Stepwise mutation of a nanobody against a bacterial tyrosine phosphatase family protein

The target was a low molecular weight protein tyrosine phosphatase family protein from Betaproteobacteria.

Target sequence: MPTDLINVLFICGKNRWRSQTAEQMFAGHPDIACASASLSHDVDVAVTGELLEWAELIFVMEPEHKDKLSDRFKDHLRGKRVVCLGILDHYKYMDPALVKLLRIKVPPHLPGGGQVY

Starting nanobody, numbered sequentially along the chain: QVQLQESGGGLEQAGDSLRLSCAASGLTSSTIFTGWFRQAPGKEREFVAYILLVGGNTYYTNSVKGRFTISRDNAKNTVYLQMNSLKPEDTAVYYCARSRSLVGLTLAEGYDYWGQGTQVTVSS

Backbone model:
Amino acid sequence: MPTDLINVLFICGKNRWRSQTAEQMFAGHPDIACASASLSHDVDVAVTGELLEWAELIFVMEPEHKDKLSDRFKDHLRGKRVVCLGILDHYKYMDPALVKLLRIKVPPHLPGGGQVY
Amino acid sequence: QVQLQESGGGLEQAGDSLRLSCAASGLTSSTIFTGWFRQAPGKEREFVAYILLVGGNTYYTNSVKGRFTISRDNAKNTVYLQMNSLKPEDTAVYYCARSRSLVGLTLAEGYDYWGQGTQVTVSS
Repeated sequence: MPTDLINVLFICGKNRWRSQTAEQMFAGHPDIACASASLSHDVDVAVTGELLEWAELIFVMEPEHKDKLSDRFKDHLRGKRVVCLGILDHYKYMDPALVKLLRIKVPPHLPGGGQVY
Repeated sequence: QVQLQESGGGLEQAGDSLRLSCAASGLTSSTIFTGWFRQAPGKEREFVAYILLVGGNTYYTNSVKGRFTISRDNAKNTVYLQMNSLKPEDTAVYYCARSRSLVGLTLAEGYDYWGQGTQVTVSS
């Protein structure tokens, strides 16, 4: 079988707490490879053009993250699916309420995914 | 289906240098999180360094900082560990590993794919 992994990137704006939580939750998914990064330069893993070119499916947390990503990296987003989850910066890493939101909002976009109610 | 092969191990004198290589095949475009671990006789496997193959971010355990350098050649699907100023305490089997995620990259449990190891021995 050829490689079937989908490269998934989760992006936050200022910190990586929401994106790292998503990465932790979905790291074991059999059909994806995933990473988390921030649009801030003051983090351990910042968004770069190279990371965006690696990604095939990109999740941002807020609409302004999508706008900022497009403004700074538009040539690297060609052909990429960018999904905004609508999750505000109210959560620390692995907050149970954040986990619940991610469990609902992310799977419909993943390989083999569907809507969850 | 990632296959990893370490090479470059050998016997060295303290103070010498050695360069390890880790060649990868399979799922290499997706598995961009690569690290080196080592295991001395009678000890648990311990983290040495990792690199992100995109962006080039690196991280080192304290005992090797300033002496070891992890690097990449993405065209050859190969990661290197340059080990300078070798000490007898660096004696171990060195393993490369790759992960599908950034989760737990300083822990062996954070890696999905492993090589079979290459022996490095440093004599006084």

All structures and binding effects described here were predicted by computation, and none was measured.

Step 1 introduced I32H into CDR1 of the binder, where the isoleucine lay against target W54. The variant was predicted to bind far worse and had no reliable placement on the target. Histidine may have been too polar to replace that hydrophobic contact in this sequence. The starting design remained the running best.

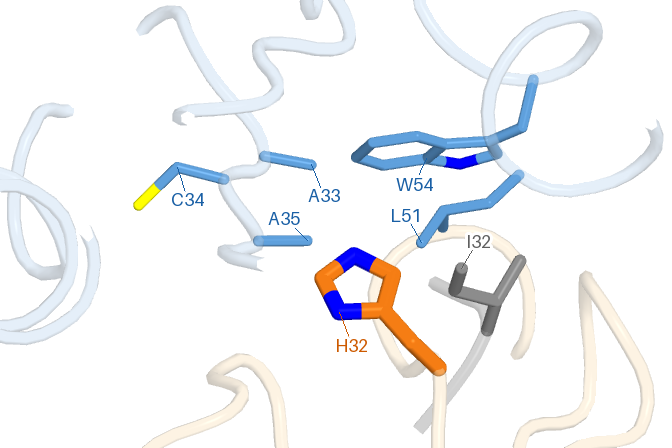
Binder mutation I32H near target C34, A35 and W54, with the old side chain in gray, the new one in orange and target residues in blue. Dashes in these pictures mark polar contacts in a single prediction; a bond that most other predictions lack is treated as absent in the text.

Step 2 made G55R in CDR2, at a glycine whose backbone hydrogen-bonded to target E50. The computed verdict was strongly detrimental, and the mutation was dropped. No dependable complex emerged. Although arginine could in principle pair with the glutamate, the loop probably needed the small size or backbone freedom of glycine.

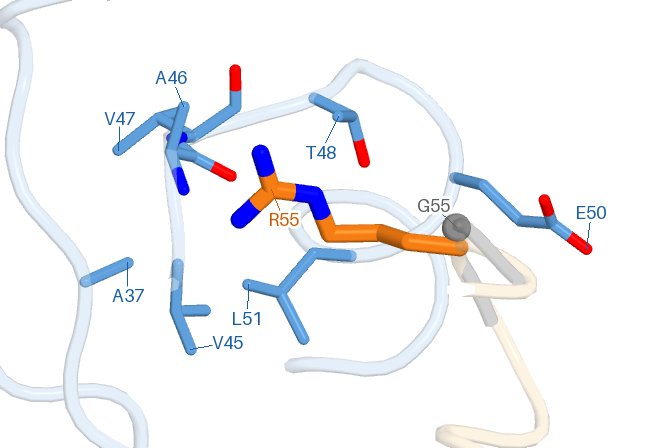
G55R, laid onto the earlier design's pose, near target V45, T48, E50 and L51.

Step 3 combined F33Y in CDR1 with S99G and L102S in CDR3. Binder F33 had rested on target A35, and S99 had no persistent contact. Binder L102 had packed against target E23, A35, S36 and V45, with a backbone hydrogen bond to E23. With these mutations applied, predicted binding went up, and the variant became the running best.

Y33 now hydrogen-bonded to and lay against target E23, while G99 still had no lasting contact. S102 formed hydrogen bonds to target R16, Q20, E23 and S36, and its backbone bonded to Q20 and E23. The binder also shifted: S101 gained a hydrogen bond to target Q24, V54 reached target W54 and V103 reached target Q20, while binder L27, S29 and S30 lost contacts with target T3, W54 and L5, respectively. Hydroxyl groups plausibly suited the polar patch around target E23 better than hydrocarbon did, but the gain could not be assigned to any one mutation.

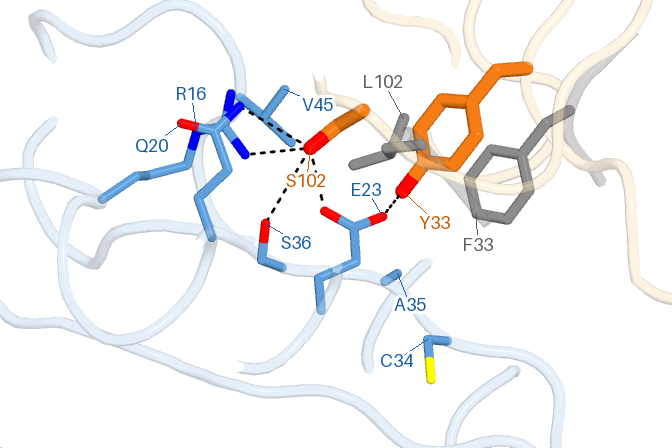
L102S and F33Y with target R16, Q20, E23, A35 and S36.

Step 4 made S101G, at the CDR3 serine that hydrogen-bonded to target Q24. The predicted binding outlook was strongly negative, so serine was retained. The variant could not be placed with confidence, perhaps because glycine both removed the hydroxyl and loosened the loop beside binder S102.

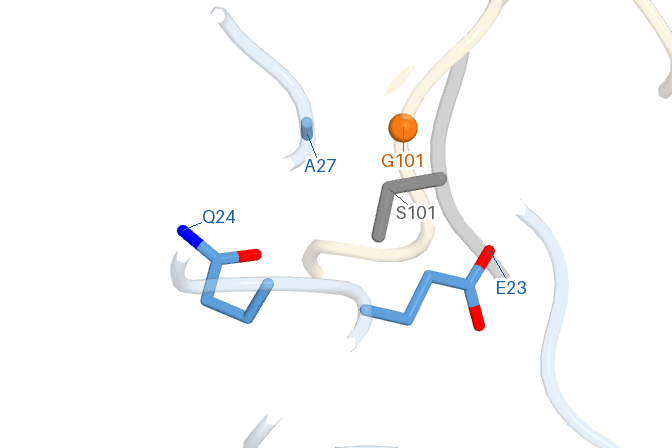
S101G with target E23, Q24 and A27.

Step 5 combined S29V, I32V and V103R. Binder S29 had only grazed target L5 and A33, I32 had lain on target W54, and V103 had sat against target Q20, Q24 and Y93. Introduced together, the mutations were a large setback for predicted binding and were discarded. No clear binding mode was found. A long, charged arginine in place of compact valine, or reduced packing on the target tryptophan, could have been responsible, but the effects were not separated.

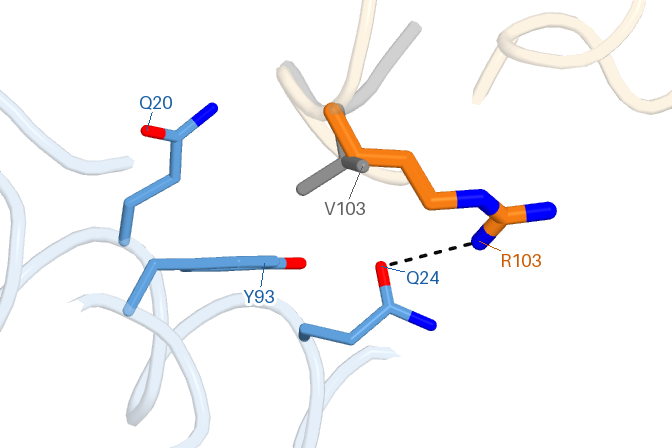
V103R with target Q20, Q24 and Y93.

Step 6 tested I32D, again replacing the isoleucine that contacted target W54. It rendered the binder far less potent in the prediction and was not kept. The modelled complex was unreliable. A likely reason was the cost of stripping water from a carboxylate to set it against an aromatic ring.

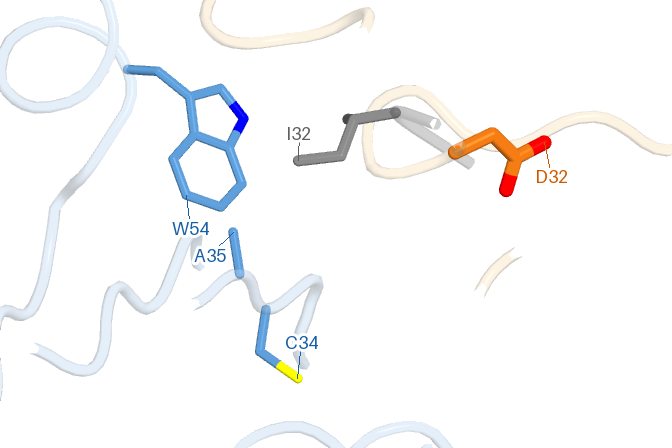
I32D with target C34, A35 and W54.

Step 7 made S102I, at the serine that hydrogen-bonded to target R16, Q20, E23 and S36. The variant was computed to bind far worse, leaving the running best unchanged. It had no well-defined position on the target, consistent with a bulkier side chain that offered no hydrogen bonds to a polar site.

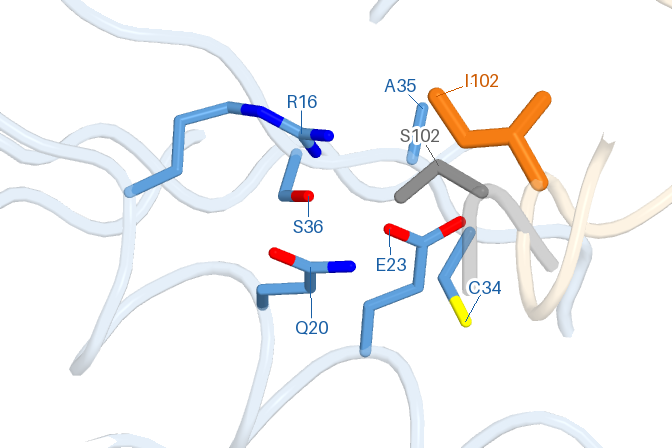
S102I with target R16, Q20, E23 and S36.

Step 8 applied I32H to the running best from step 3, in which the isoleucine still lay against target W54. The computed verdict was beneficial, and the variant became the new running best. H32 kept the contact with target W54, added packing on target A35 and hydrogen-bonded to the backbone of target C34. The imidazole ring apparently served as both a packing surface and a polar partner. The same mutation had been strongly disfavored in step 1, which suggested that the shift accompanying the step 3 mutations had placed this position where histidine could be useful.

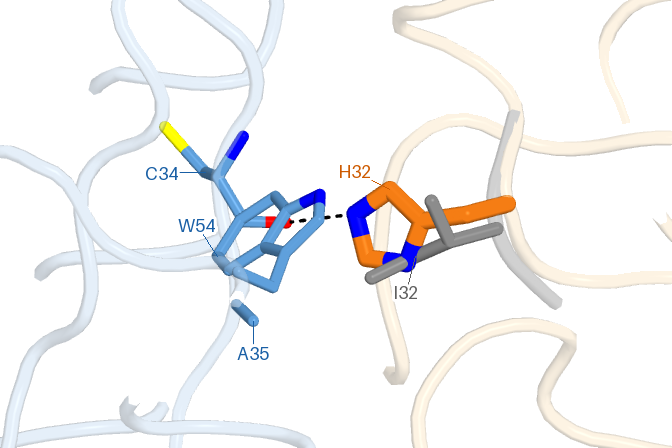
I32H with target C34, A35 and W54.

Step 9 made V54A in CDR2, where the valine contacted target E50, L51 and W54. Predicted binding went down sharply, and valine was retained. A54 reached only target W54. The backbone hydrogen bond from binder G55 to target E50 was also lost, as was the contact of binder S30 with target A33. Alanine was probably too small to seat the loop against this helix.

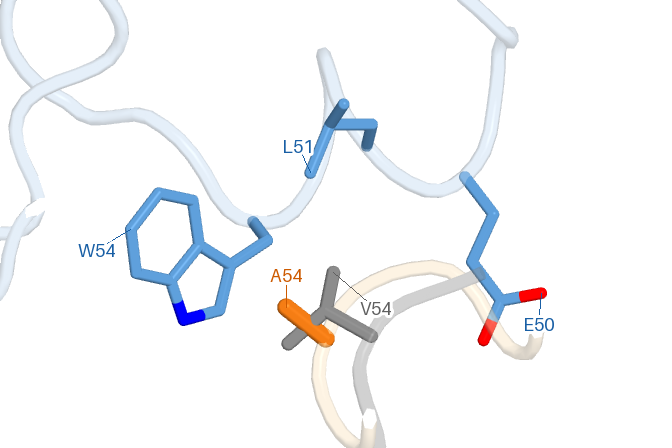
V54A with target E50, L51 and W54.

Step 10 tested S102R, at a serine that by then bonded to target R16, Q20 and E23. The modelled outlook for binding was strongly negative, and the mutation was set aside. No trustworthy arrangement was obtained. Any attraction to target E23 was presumably outweighed by the bulk of arginine, and perhaps by repulsion from target R16.

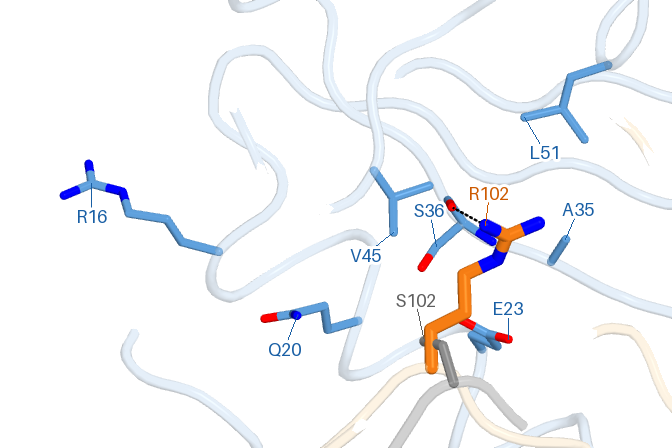
S102R with target R16, Q20, E23, S36 and V45.

Step 11 made Y33N, at the tyrosine that both packed against and hydrogen-bonded to target E23. In this binder it was a major setback for predicted binding, so tyrosine stayed. The variant lacked a convincing docked position. Asparagine can form hydrogen bonds, but it probably had neither the reach nor the packing surface of the aromatic side chain.

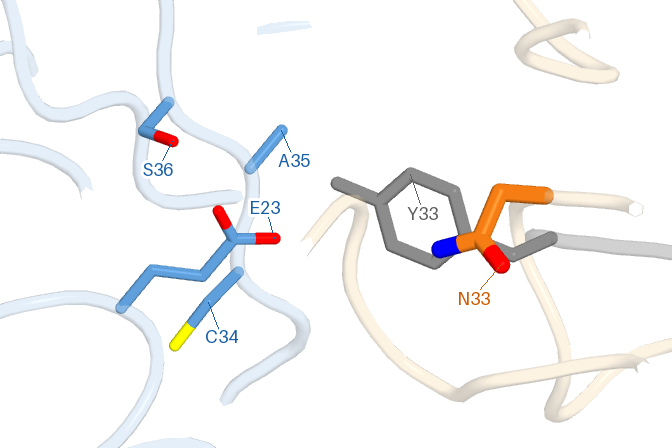
Y33N with target E23, C34, A35 and S36.

Step 12 combined S30A, R100Y and V103I. Binder S30 had contacted target A33, R100 had only brushed target E23, A27, G28 and C34, and V103 had lain against target Q20, Q24 and Y93. The set rendered the binder less potent in the model and was not carried forward. A30 kept the contact with target A33 and Y100 settled on target A27 and G28, whereas I103 held target Q20 and Y93 but lost Q24. Binder V54 also lost contact with target E50, and the S102 backbone lost its bond to target Q20. The changes at binder positions 100 and 103 may have displaced CDR3, although no mutation was tested alone.

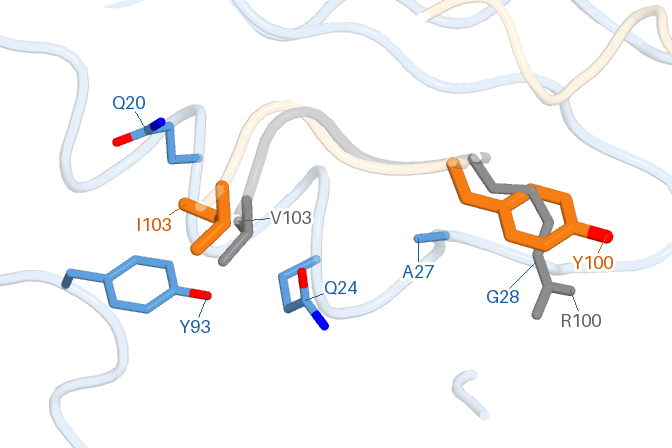
V103I and R100Y with target Q20, Q24, A27, G28 and Y93.

Step 13 tested V54H, at the valine resting on target E50, L51 and W54. The variant was predicted to bind far worse and was discarded. H54 contacted only target W54, and binder G55 lost its backbone bond to target E50. Because the smaller alanine and the larger, more polar histidine both lost these contacts, the site seemed to favor the particular shape of valine.

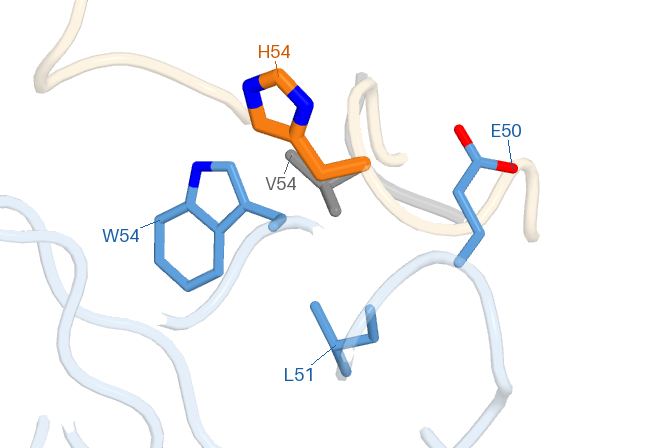
V54H with target E50, L51 and W54.

Step 14 made L52M in CDR2, where the leucine lay against target V45. The predicted verdict was beneficial, and this variant became the running best. M52 touched the same target valine, so the contacts did not explain the gain. The flexible, unbranched methionine may simply have fitted more comfortably.

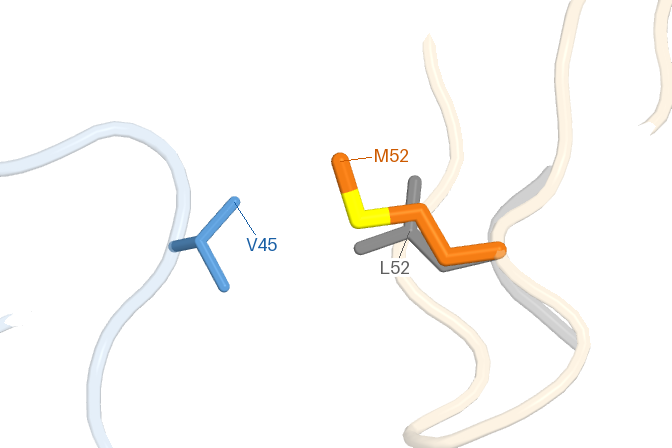
L52M with target V45.

Step 15 made N57T, at the CDR2 asparagine that hydrogen-bonded to the backbone of target D44. Predicted binding stayed about flat, and the running best kept N57. T57 made only glancing contact with target D44, suggesting that the hydrogen bond had contributed little overall.

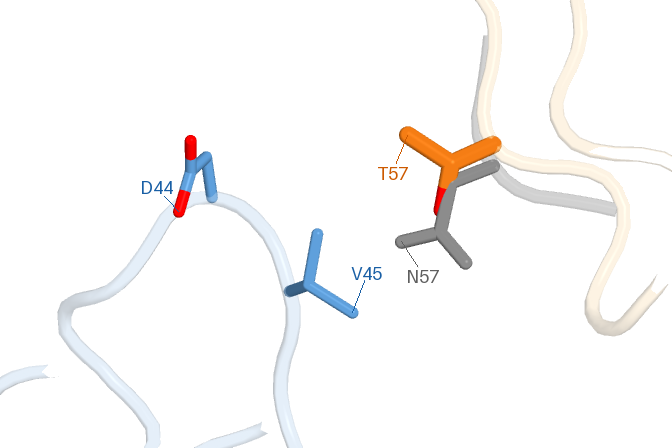
N57T with target D44 and V45.

Step 16 tested S102T, at the serine bonded to target R16, Q20 and E23. The computed binding outlook was strongly negative, and serine was kept. No reliable complex was modelled. Since threonine retains a hydroxyl, its extra methyl group probably crowded the site or turned the hydroxyl away from its partners.

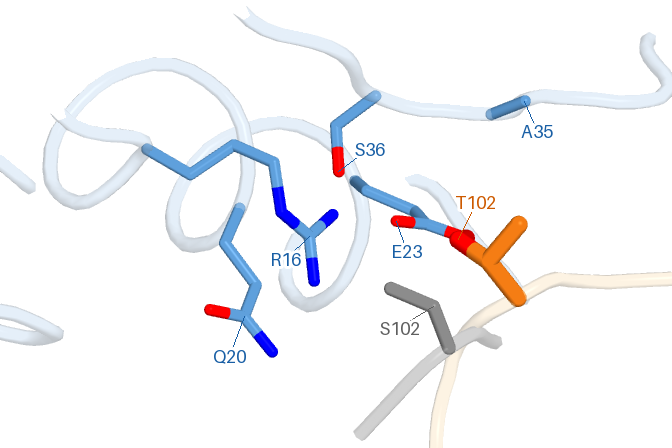
S102T with target R16, Q20, E23, A35 and S36.

Step 17 made S102Y, replacing the same partner of target R16, Q20 and E23. The mutation was a large setback for predicted binding and was not adopted. Its placement on the target was uncertain. Tyrosine carries its hydroxyl at the end of a large ring, probably too far out to reproduce the bonds of serine.

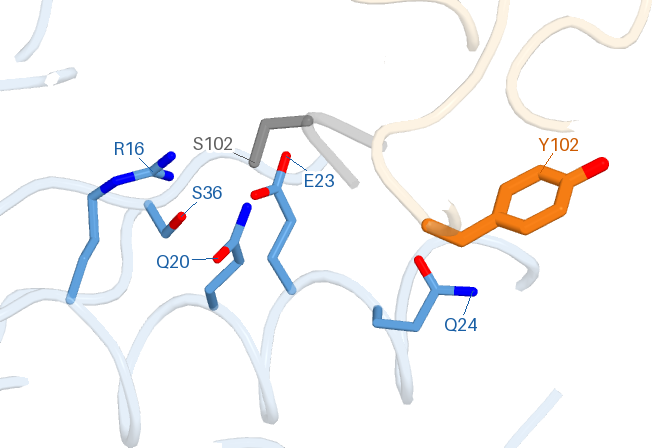
S102Y, laid onto the earlier design's pose, near target R16, Q20, E23 and Q24.

The best design overall was that of step 14, carrying I32H, F33Y, L52M, S99G and L102S. It was predicted to bind far better than the starting nanobody, and its interface was modelled with confidence.

Final sequence: QVQLQESGGGLEQAGDSLRLSCAASGLTSSTHYTGWFRQAPGKEREFVAYIMLVGGNTYYTNSVKGRFTISRDNAKNTVYLQMNSLKPEDTAVYYCARGRSSVGLTLAEGYDYWGQGTQVTVSS

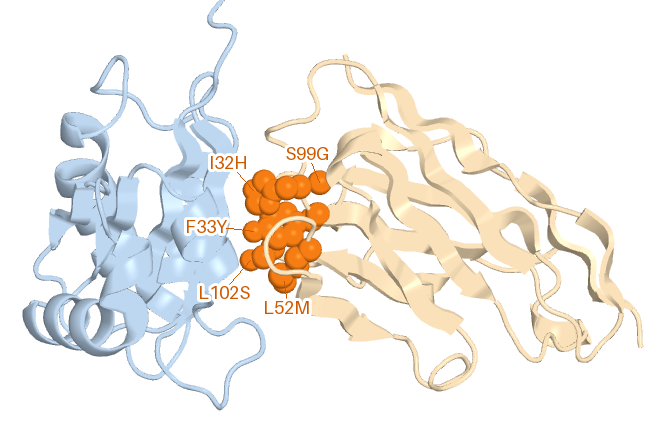
The whole final complex, with the target in pale blue, the binder in pale orange and side chains that differ from the start as orange spheres.

The predictions favored a binder that met the polar patch of target R16, Q20, E23 and Q24 with well-placed hydroxyl groups, from serines at positions 101 and 102 and tyrosine at 33. Beside these, a compact valine at 103 lay against target Q20, Q24 and Y93. Around target E50, L51 and W54, they favored binder V54 and G55, accompanied by an untested salt bridge from framework R72 to target E50. Methionine was preferred to leucine at binder position 52, against target V45. Histidine at binder position 32 linked target W54 to the backbone of target C34, but was favored only once F33Y, S99G and L102S were present. Binder position 57 accepted either asparagine or threonine. The changes to avoid in the binder were side chains larger than serine at 102, even threonine, along with glycine at 101, asparagine at 33, aspartate at 32, arginine at 55, and alanine or histidine at 54.